# Nanobody variants against an HNH nuclease domain-containing protein

The starting design was a nanobody seated against helices and loops of its target, an HNH nuclease domain-containing protein.

Target sequence: MIGGPNEMNKRKRRDDALYRKNRLPAYERAGGLCENCGAPAAEIHHIVFRSHCGTSDLDNLIVLCRDCHERAHGPDAKSMRERFKQIRREDSYV

Starting design: EVQLLESGGGEVQPGGSLRLSCAASGFTDDDYLMSWYRQAPGKQREWVSTIRADGSTDYAESVKGRFTISRDNAKNTLYLQMSSLRAEDTAVYYCAKLAKIKVRGRPRRTRYWGQGTLVTVKP

Here is the predicted structure of the unmutated complex.
């Protein structure tokens, strides 16, 4: 159930703060590299999109190059999302 | 000591083929992905291709359909089969391995480089 406008604004502010906290840890985890292909990093991508209630927890962030980031928003988005989720699951077992 | 050693470079005519190899040794970290990069004179090093632990692959648009990345896990060797070579493919080719490590209990990626092998496509 979506809250009213004031509740939505509070959730957005909390998630913006979480994103700012996690930006550097996400880049450090990735070693400055695209976690999909190894090319130099360009973007932090939300695995479950924020428009689909995805949050900025480290488990929902992946670092991508420009090309992979564009592909993650294109026709391959669903299959790429499943790969990214697997990457995060494998990190939790290490 | 960890090492990546490329071989198979050389001179070739336009339209020709070469197969590059990269022998990996000394690695005890989990394998994550391996890649080929190249650097032409006066240009930045650019990504060419990646193969992941599950065998899936990606290619830069400039080489798609002409280059094939593969590996032999028993020999711990990465390959790049290059065909339909063009003058623009002239470069030093580098093998890279992106490994998963832990730093203070947290996952981190780190990248190891080979020394490179020169590919020259004659005019």
């Amino acid at each position: 159930m979506i809250g009213g406008p004031n509740e939505m604004n509070k959730r957005k502010r909390r998630d913006d703060a979480l994103y700012r906290k996690n930006r550097l840890p996400a880049y450090e985890r990735a070693g400055g590299l695209c976690e999909n292909c190894g090319a130099p990093a360009a973007e932090i991508h939300h695995i479950v999109f924020r428009s689909h209630c995805g949050t900025s927890d480290l488990d929902n962030l992946i670092v991508l190059c420009r090309d992979c980031h564009e592909r993650a928003h294109g026709p391959d988005a669903k299959s790429m999302r499943e790969r990214f989720k697997q990457i995060r699951r494998e990190d939790s077992y290490v | 000591e960890v090492q990546l050693l490329e071989s198979g470079g050389g001179e070739v005519q336009p339209g020709g083929s070469l197969r590059l190899s990269c022998a990996a040794s000394g690695f005890t970290d989990d394998d994550y992905l391996m890649s080929w990069y190249r650097q032409a004179p006066g240009k930045q090093r650019e990504w060419v291709s990646t193969i992941r632990a599950d065998g899936s692959t990606d290619y830069a648009e400039s080489v798609k359909g002409r280059f094939t990345i593969s590996r032999d896990n028993a020999k711990n060797t990465l390959y790049l089969q290059m065909s339909s070579l063009r003058a623009e493919d002239t470069a030093v080719y580098y093998c890279a391995k992106l490994a998963k490590i832990k730093v203070r209990g947290r996952p981190r990626r780190t990248r190891y480089w080979g020394q490179g092998t020169l590919v020259t496509v004659k005019p």

Structures and binding changes alike were computed, not measured. Residues are numbered sequentially along each chain, not by an antibody scheme.

The binder's CDR1 and CDR2 loops and nearby framework gathered around the target loop from Glu35 to Gly38, while CDR2 also met target Arg71 and Arg83. CDR3 reached from target Glu28 and Leu33 across to Asp91 and Val94. Each round was compared with the reference, the best design so far, initially this one.

## Arginine 111 to leucine

Binder Arg111, in CDR3, lay against target Leu33 and hydrogen-bonded to the backbone of target Gly38. All told, the leucine variant was predicted to bind no differently, and the reference stayed. Leucine kept the packing without the hydrogen bond, suggesting that a nonpolar contact could make up for the bond.

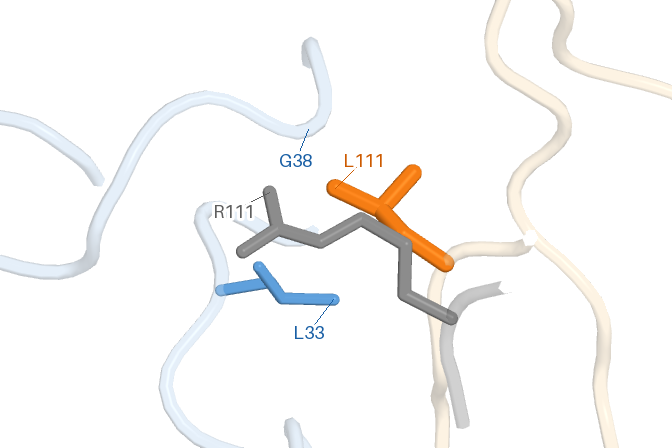
Arginine 111 to leucine, with the old side chain in gray, the new one in orange, and target Leu33 and Gly38 in blue. The close-ups each come from a single predicted structure, whose polar contacts are dashed; the text follows the consensus of the predictions, so the two can differ.

## Arginine 111 to valine

The same arginine, spanning target Leu33 and Gly38, became valine. Engagement was expected to be preserved, and the mutation was not kept. Valine still reached target Leu33, so a small nonpolar side chain apparently sufficed.

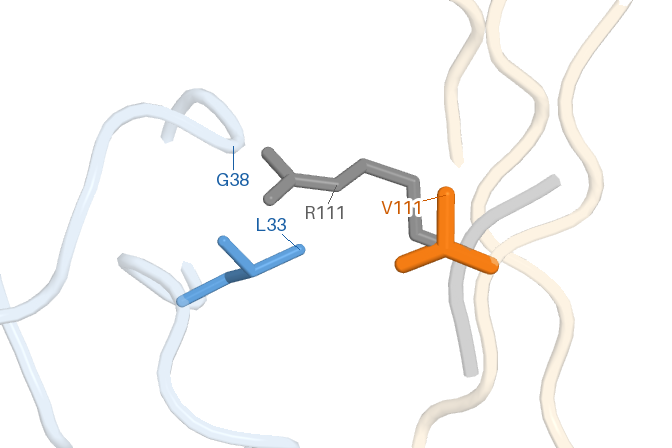
Arginine 111 to valine beside target Leu33 and Gly38.

## Arginine 52 to histidine and arginine 109 to tyrosine

Binder Arg52, in CDR2, rested on target Asn36 and Arg83, hydrogen-bonding to the asparagine's backbone and side chain. Binder Arg109, in CDR3, contacted target Arg29 and Ala30 and formed salt bridges with Glu35 and Asp91. With both mutations, the modelled complex seemed far more loosely bound, and neither was kept. His52 lost the side-chain hydrogen bond and Tyr109 the salt bridges, but this round could not separate their effects.

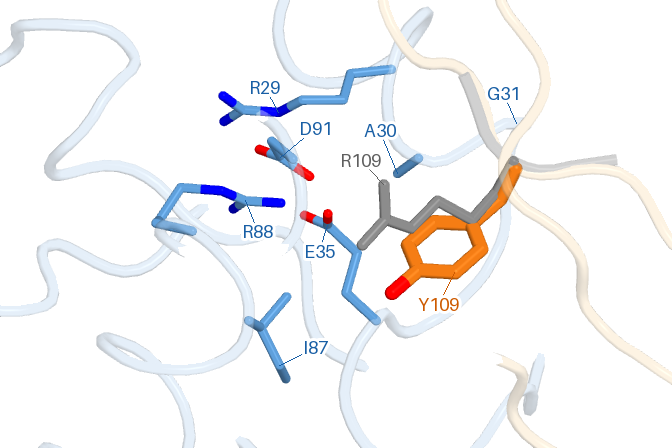
Arginine 109 to tyrosine near target Arg29, Ala30, Glu35 and Asp91.

## Arginine 52 to tyrosine

Tyrosine alone replaced binder Arg52 against target Asn36 and Arg83. The prediction was greatly reduced binding, so arginine stayed. The ring kept both neighbours but lost the bond to the Asn36 side chain, and binder Thr50 came away from target Cys37. Its bulk may have unsettled CDR2.

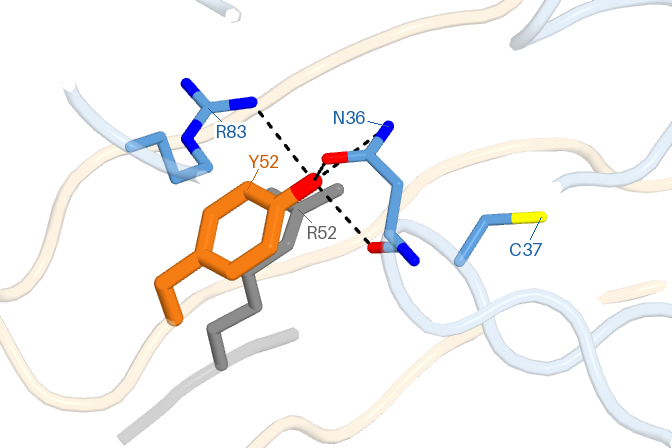
Arginine 52 to tyrosine beside target Asn36, Cys37 and Arg83.

## Arginine 111 to tryptophan

Tryptophan took the place of binder Arg111 at target Leu33 and Gly38. Overall, this variant was predicted to bind more weakly and was set aside. The ring touched both residues without the hydrogen bond. Despite gains elsewhere, binder Ser35, Leu98 and Arg109 each lost a contact, suggesting that so large a group shifted the interface.

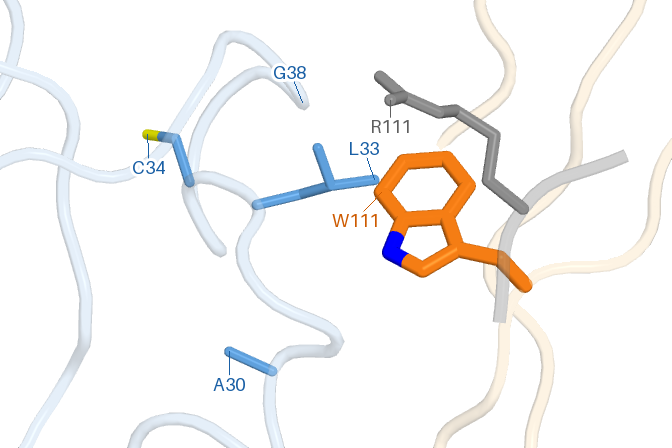
Arginine 111 to tryptophan among target Ala30, Leu33, Cys34 and Gly38.

## Arginine 109 to tyrosine

Binder Arg109, the salt-bridge partner of target Glu35 and Asp91, was mutated on its own. With tyrosine there, engagement was expected to hold, and the reference was unchanged. Tyrosine kept the backbone bond to target Arg29 and lay against Ala30 and Glu35, perhaps offsetting the lost charge pairs. This pointed to histidine 52 as the likely liability in the earlier pair.

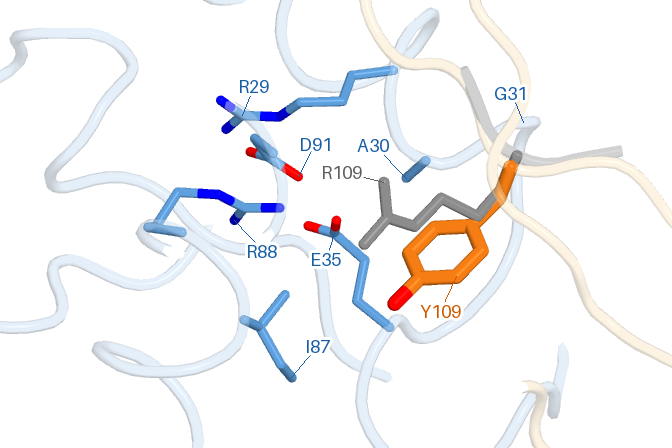
Arginine 109 to tyrosine with target Arg29, Ala30, Glu35 and Asp91.

## Arginine 52 to glutamine and proline 107 to lysine

Binder Arg52 contacted target Asn36 and Arg83, while binder Pro107, in CDR3, rested on target Asp91. With these mutations, the computed complex seemed much more loosely bound, and both were dropped. The binder could not be placed reliably, so contacts offered no explanation and neither mutation could be singled out.

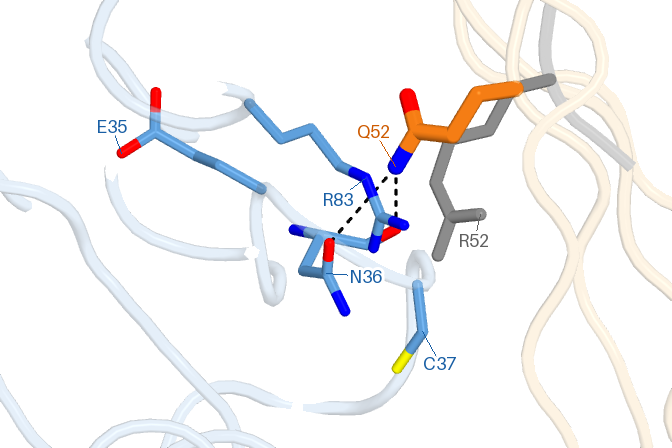
Arginine 52 to glutamine with target Glu35, Asn36, Cys37 and Arg83.

## Arginine 52 to tryptophan

This round examined tryptophan in place of binder Arg52, at target Asn36 and Arg83. Predicted binding fell sharply, and arginine was retained. Tryptophan touched both residues but made no hydrogen bond to Asn36. As with histidine and tyrosine, a rigid ring seemed a poor substitute for a long, flexible hydrogen-bond donor.

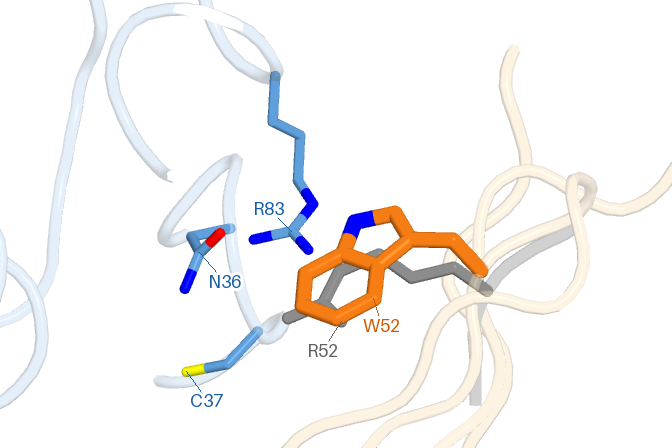
Arginine 52 to tryptophan beside target Asn36, Cys37 and Arg83.

## Lysine 100 to asparagine

Binder Lys100, in CDR3, only grazed target Glu90 and Asp91. All told, the asparagine variant was predicted to bind more weakly and was not kept. Asparagine brushed target Asp91 and Val94. Such faint contacts explained little, although removing a positive charge near acidic residues may have mattered.

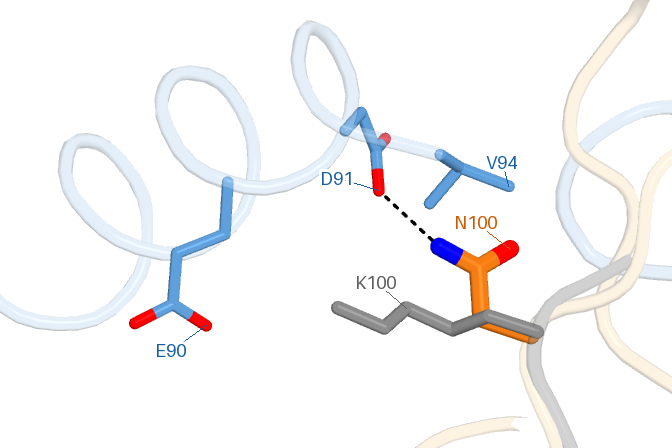
Lysine 100 to asparagine near target Glu90, Asp91 and Val94.

## Threonine 50 to valine

Binder Thr50, in CDR2, sat against target Cys37 and hydrogen-bonded to its backbone. Once the binder took on valine, engagement was expected to be enhanced, and this variant became the reference. Valine kept only the packing, while binder Leu33 gained contact with target Asn36 and binder Lys100 paired with target Glu90. A methyl group in place of the hydroxyl may have suited the fairly nonpolar cysteine.

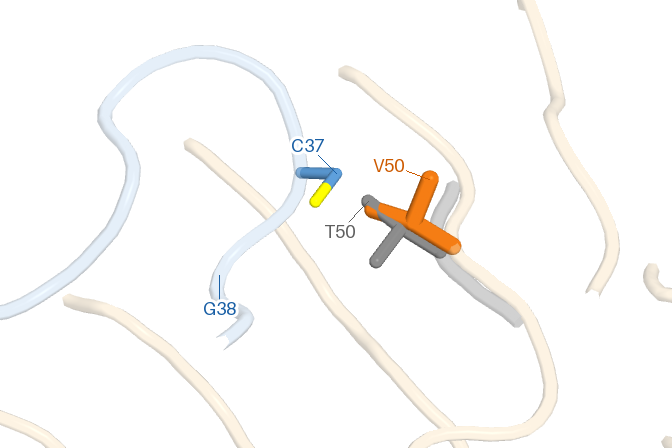
Threonine 50 to valine beside target Cys37 and Gly38.

## Aspartate 29 to leucine and proline 107 to leucine

Binder Asp29, in CDR1, had no lasting target contact, and binder Pro107 now lay against target Arg29 and Asp91. With both leucines, the modelled complex seemed more tightly bound, and they joined Val50 in the reference. Leu107 packed against target Asp91 and Val94, and binder Lys100 gained a salt bridge to Asp91, although CDR1 lost some contacts. Binder Leu29 still had no steady partner, making Leu107 the likelier contributor, but neither mutation was tested alone.

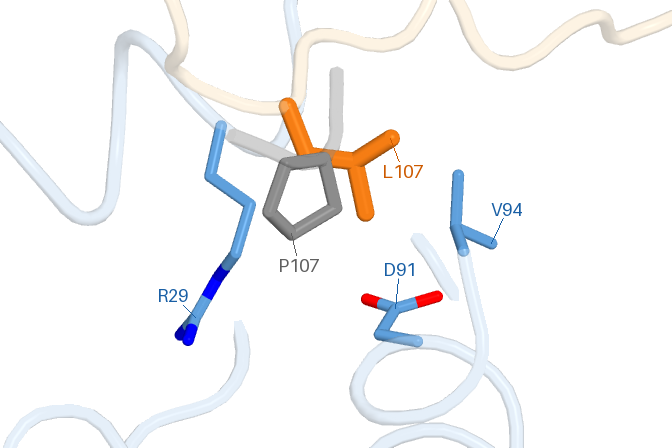
Proline 107 to leucine among target Arg29, Asp91 and Val94.

## Valine 50 to threonine

Binder Val50, resting on target Cys37, was returned to threonine. The prediction was no change in binding, and valine stayed. Threonine restored the hydrogen bond to the cysteine's backbone. Valine's earlier advantage therefore appeared to depend on the surrounding sequence.

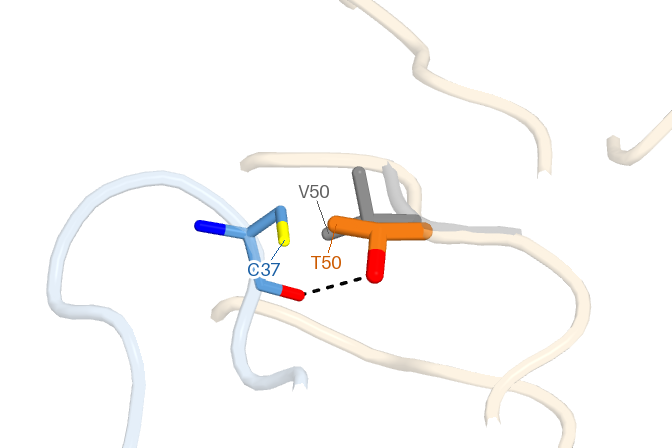
Valine 50 to threonine beside target Cys37.

## Aspartate 58 to leucine and arginine 106 to tyrosine

Binder Asp58, in CDR2, formed a salt bridge with target Arg71, whereas binder Arg106, in CDR3, had no consistent target partner. Overall, the double variant was predicted to bind far more weakly and was discarded. Leu58 only skimmed target Arg71 and nearby residues, and Tyr106 found no stable contact. The lost salt bridge was the plausible cause, though it was not isolated.

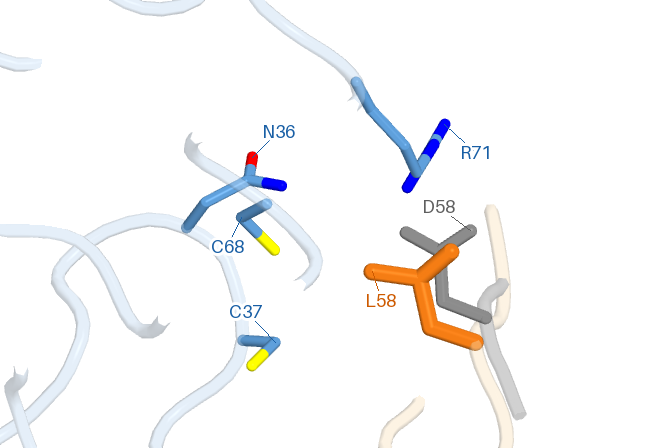
Aspartate 58 to leucine near target Asn36, Cys37, Cys68 and Arg71.

## Leucine 107 to tyrosine

Binder Leu107 lay against target Asp91 and Val94. With tyrosine in its place, engagement was expected to be severely impaired, so leucine remained. The ring made only glancing contacts, and binder Lys102 lost its hydrogen bond to the backbone of target Val94. Tyrosine was probably too bulky for this site.

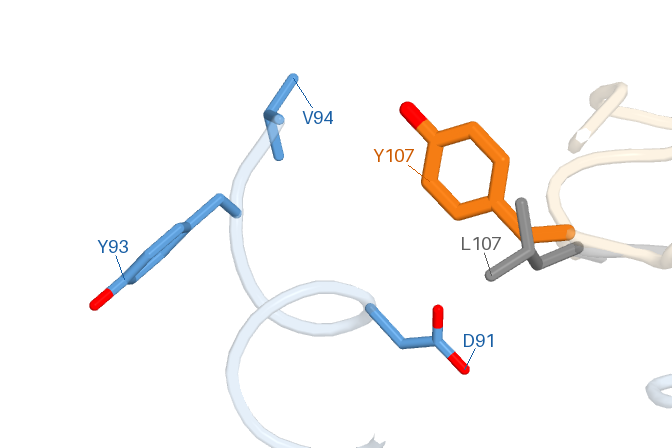
Leucine 107 to tyrosine near target Asp91, Tyr93 and Val94.

## Arginine 111 to leucine

In the current reference, binder Arg111 touched target Leu33 but no longer bonded to Gly38. With leucine, the modelled complex seemed more tightly bound, and this variant became the reference. The contact with target Leu33 persisted. The mutation had been neutral earlier, and may have helped now because it supplied a nonpolar partner without sacrificing a hydrogen bond.

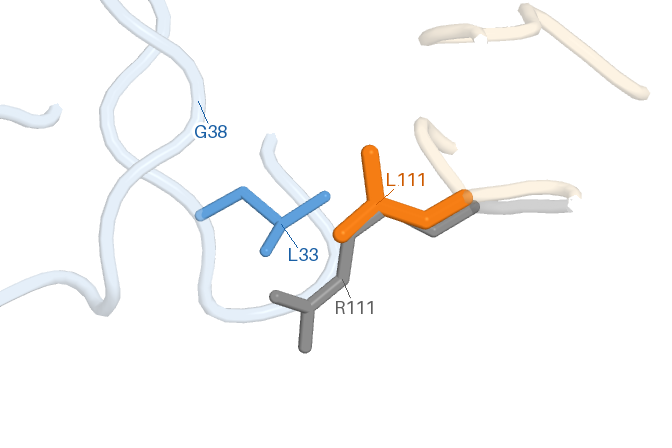
Arginine 111 to leucine beside target Leu33 and Gly38.

## Leucine 107 to valine

This round shortened binder Leu107, at target Asp91 and Val94, to valine. Predicted binding was essentially unaffected, and leucine stayed. Valine held both contacts, and binder Lys100 also reached Val94, suggesting that either branched aliphatic residue could fit.

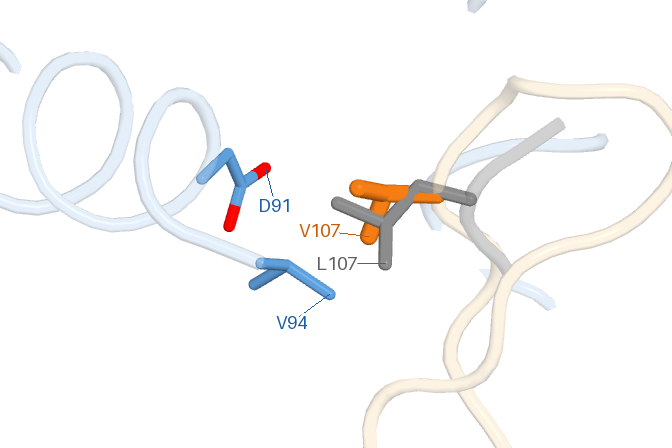
Leucine 107 to valine beside target Asp91 and Val94.

## Arginine 109 to histidine

Binder Arg109 contacted target Arg29 and Ala30 and formed salt bridges with Glu35 and Asp91. All told, the histidine variant was predicted to bind more weakly and was not adopted. Histidine hydrogen-bonded to target Arg29 and Glu35 but lost the salt bridges. Tyrosine had lost them without penalty in the starting design, so its larger ring, or that different background, may have compensated better.

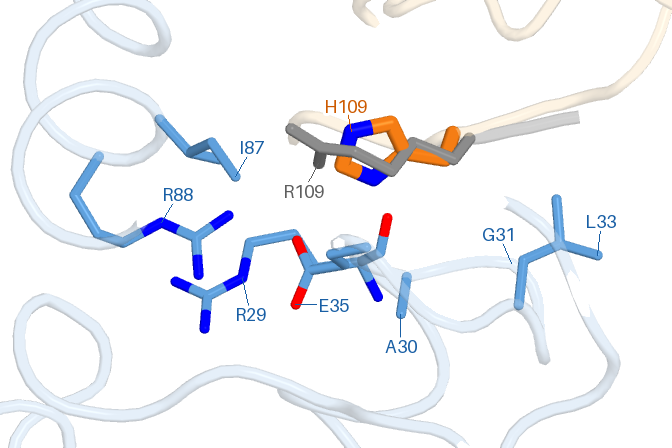
Arginine 109 to histidine near target Arg29, Ala30, Glu35 and Arg88.

## Leucine 33 to isoleucine and leucine 107 to phenylalanine

The binder's own Leu33, in CDR1, rested on target Cys37, and binder Leu107 on target Asp91 and Val94. With both mutations, the computed complex seemed far more loosely bound, and the reference stood. Ile33 kept its contact, but Phe107 left target Asp91 and binder Lys102 lost hold of target Val94. The resemblance to tyrosine 107 implicated the ring, without clearing isoleucine.

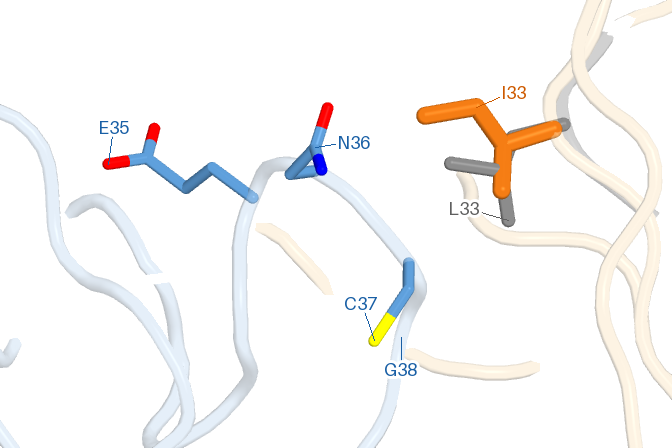
Binder leucine 33 to isoleucine beside target Glu35, Asn36, Cys37 and Gly38.

## Valine 50 to threonine and lysine 102 to arginine

Binder Val50 touched target Cys37, while binder Lys102, in CDR3, lay against target Val94 and hydrogen-bonded to its backbone. With the pair installed, engagement was expected to be preserved, and neither was carried forward. Thr50 regained its bond to the Cys37 backbone as binder Trp47 lost its own, and Arg102 kept the hydrogen bond but not the packing. These exchanges may have roughly balanced.

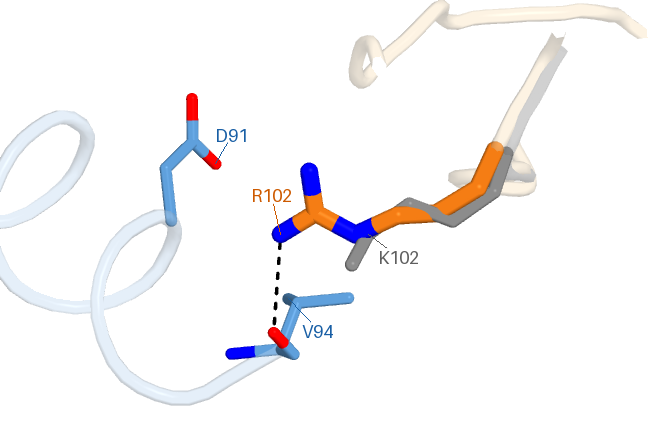
Lysine 102 to arginine near target Asp91 and Val94.

## The best design and what the predictions favored

Best design overall: EVQLLESGGGEVQPGGSLRLSCAASGFTLDDYLMSWYRQAPGKQREWVSVIRADGSTDYAESVKGRFTISRDNAKNTLYLQMSSLRAEDTAVYYCAKLAKIKVRGRLRRTLYWGQGTLVTVKP

This design carried aspartate 29 to leucine, threonine 50 to valine, proline 107 to leucine and arginine 111 to leucine. It was predicted to bind far more strongly than the starting design, with a confidently modelled interface.

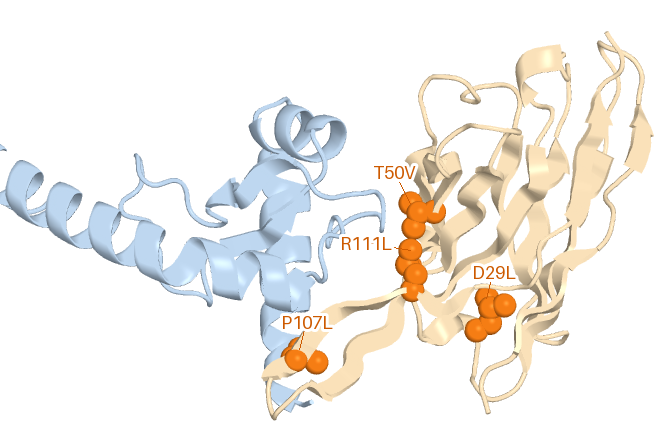
The whole final complex, with the target in pale blue, the binder in pale orange and side chains that differ from the start as orange spheres.

The predictions favored a binder that enclosed target Cys37 with its Leu33, Trp47 and either valine or threonine at position 50, while binder Tyr37 bonded to the backbone of target Gly38. Beside this patch they favored binder Arg52 against target Asn36, despite nearby positive charges, and probably an acidic residue at binder position 58 facing target Arg71.

In CDR3, they favored Lys100 near target Glu90 and Asp91, lysine or arginine at position 102 to reach the backbone of target Val94, and Arg109 between target Glu35 and Asp91, though tyrosine was tolerated there in the starting design. Moderate aliphatic side chains suited the remaining sites: leucine or valine at 107 against target Val94, and leucine at 111 against target Leu33. The changes to avoid in the binder were replacing Arg52, aromatic rings at 107, tryptophan at 111, histidine at 109 and asparagine at 100, and probably removing the charge at 58.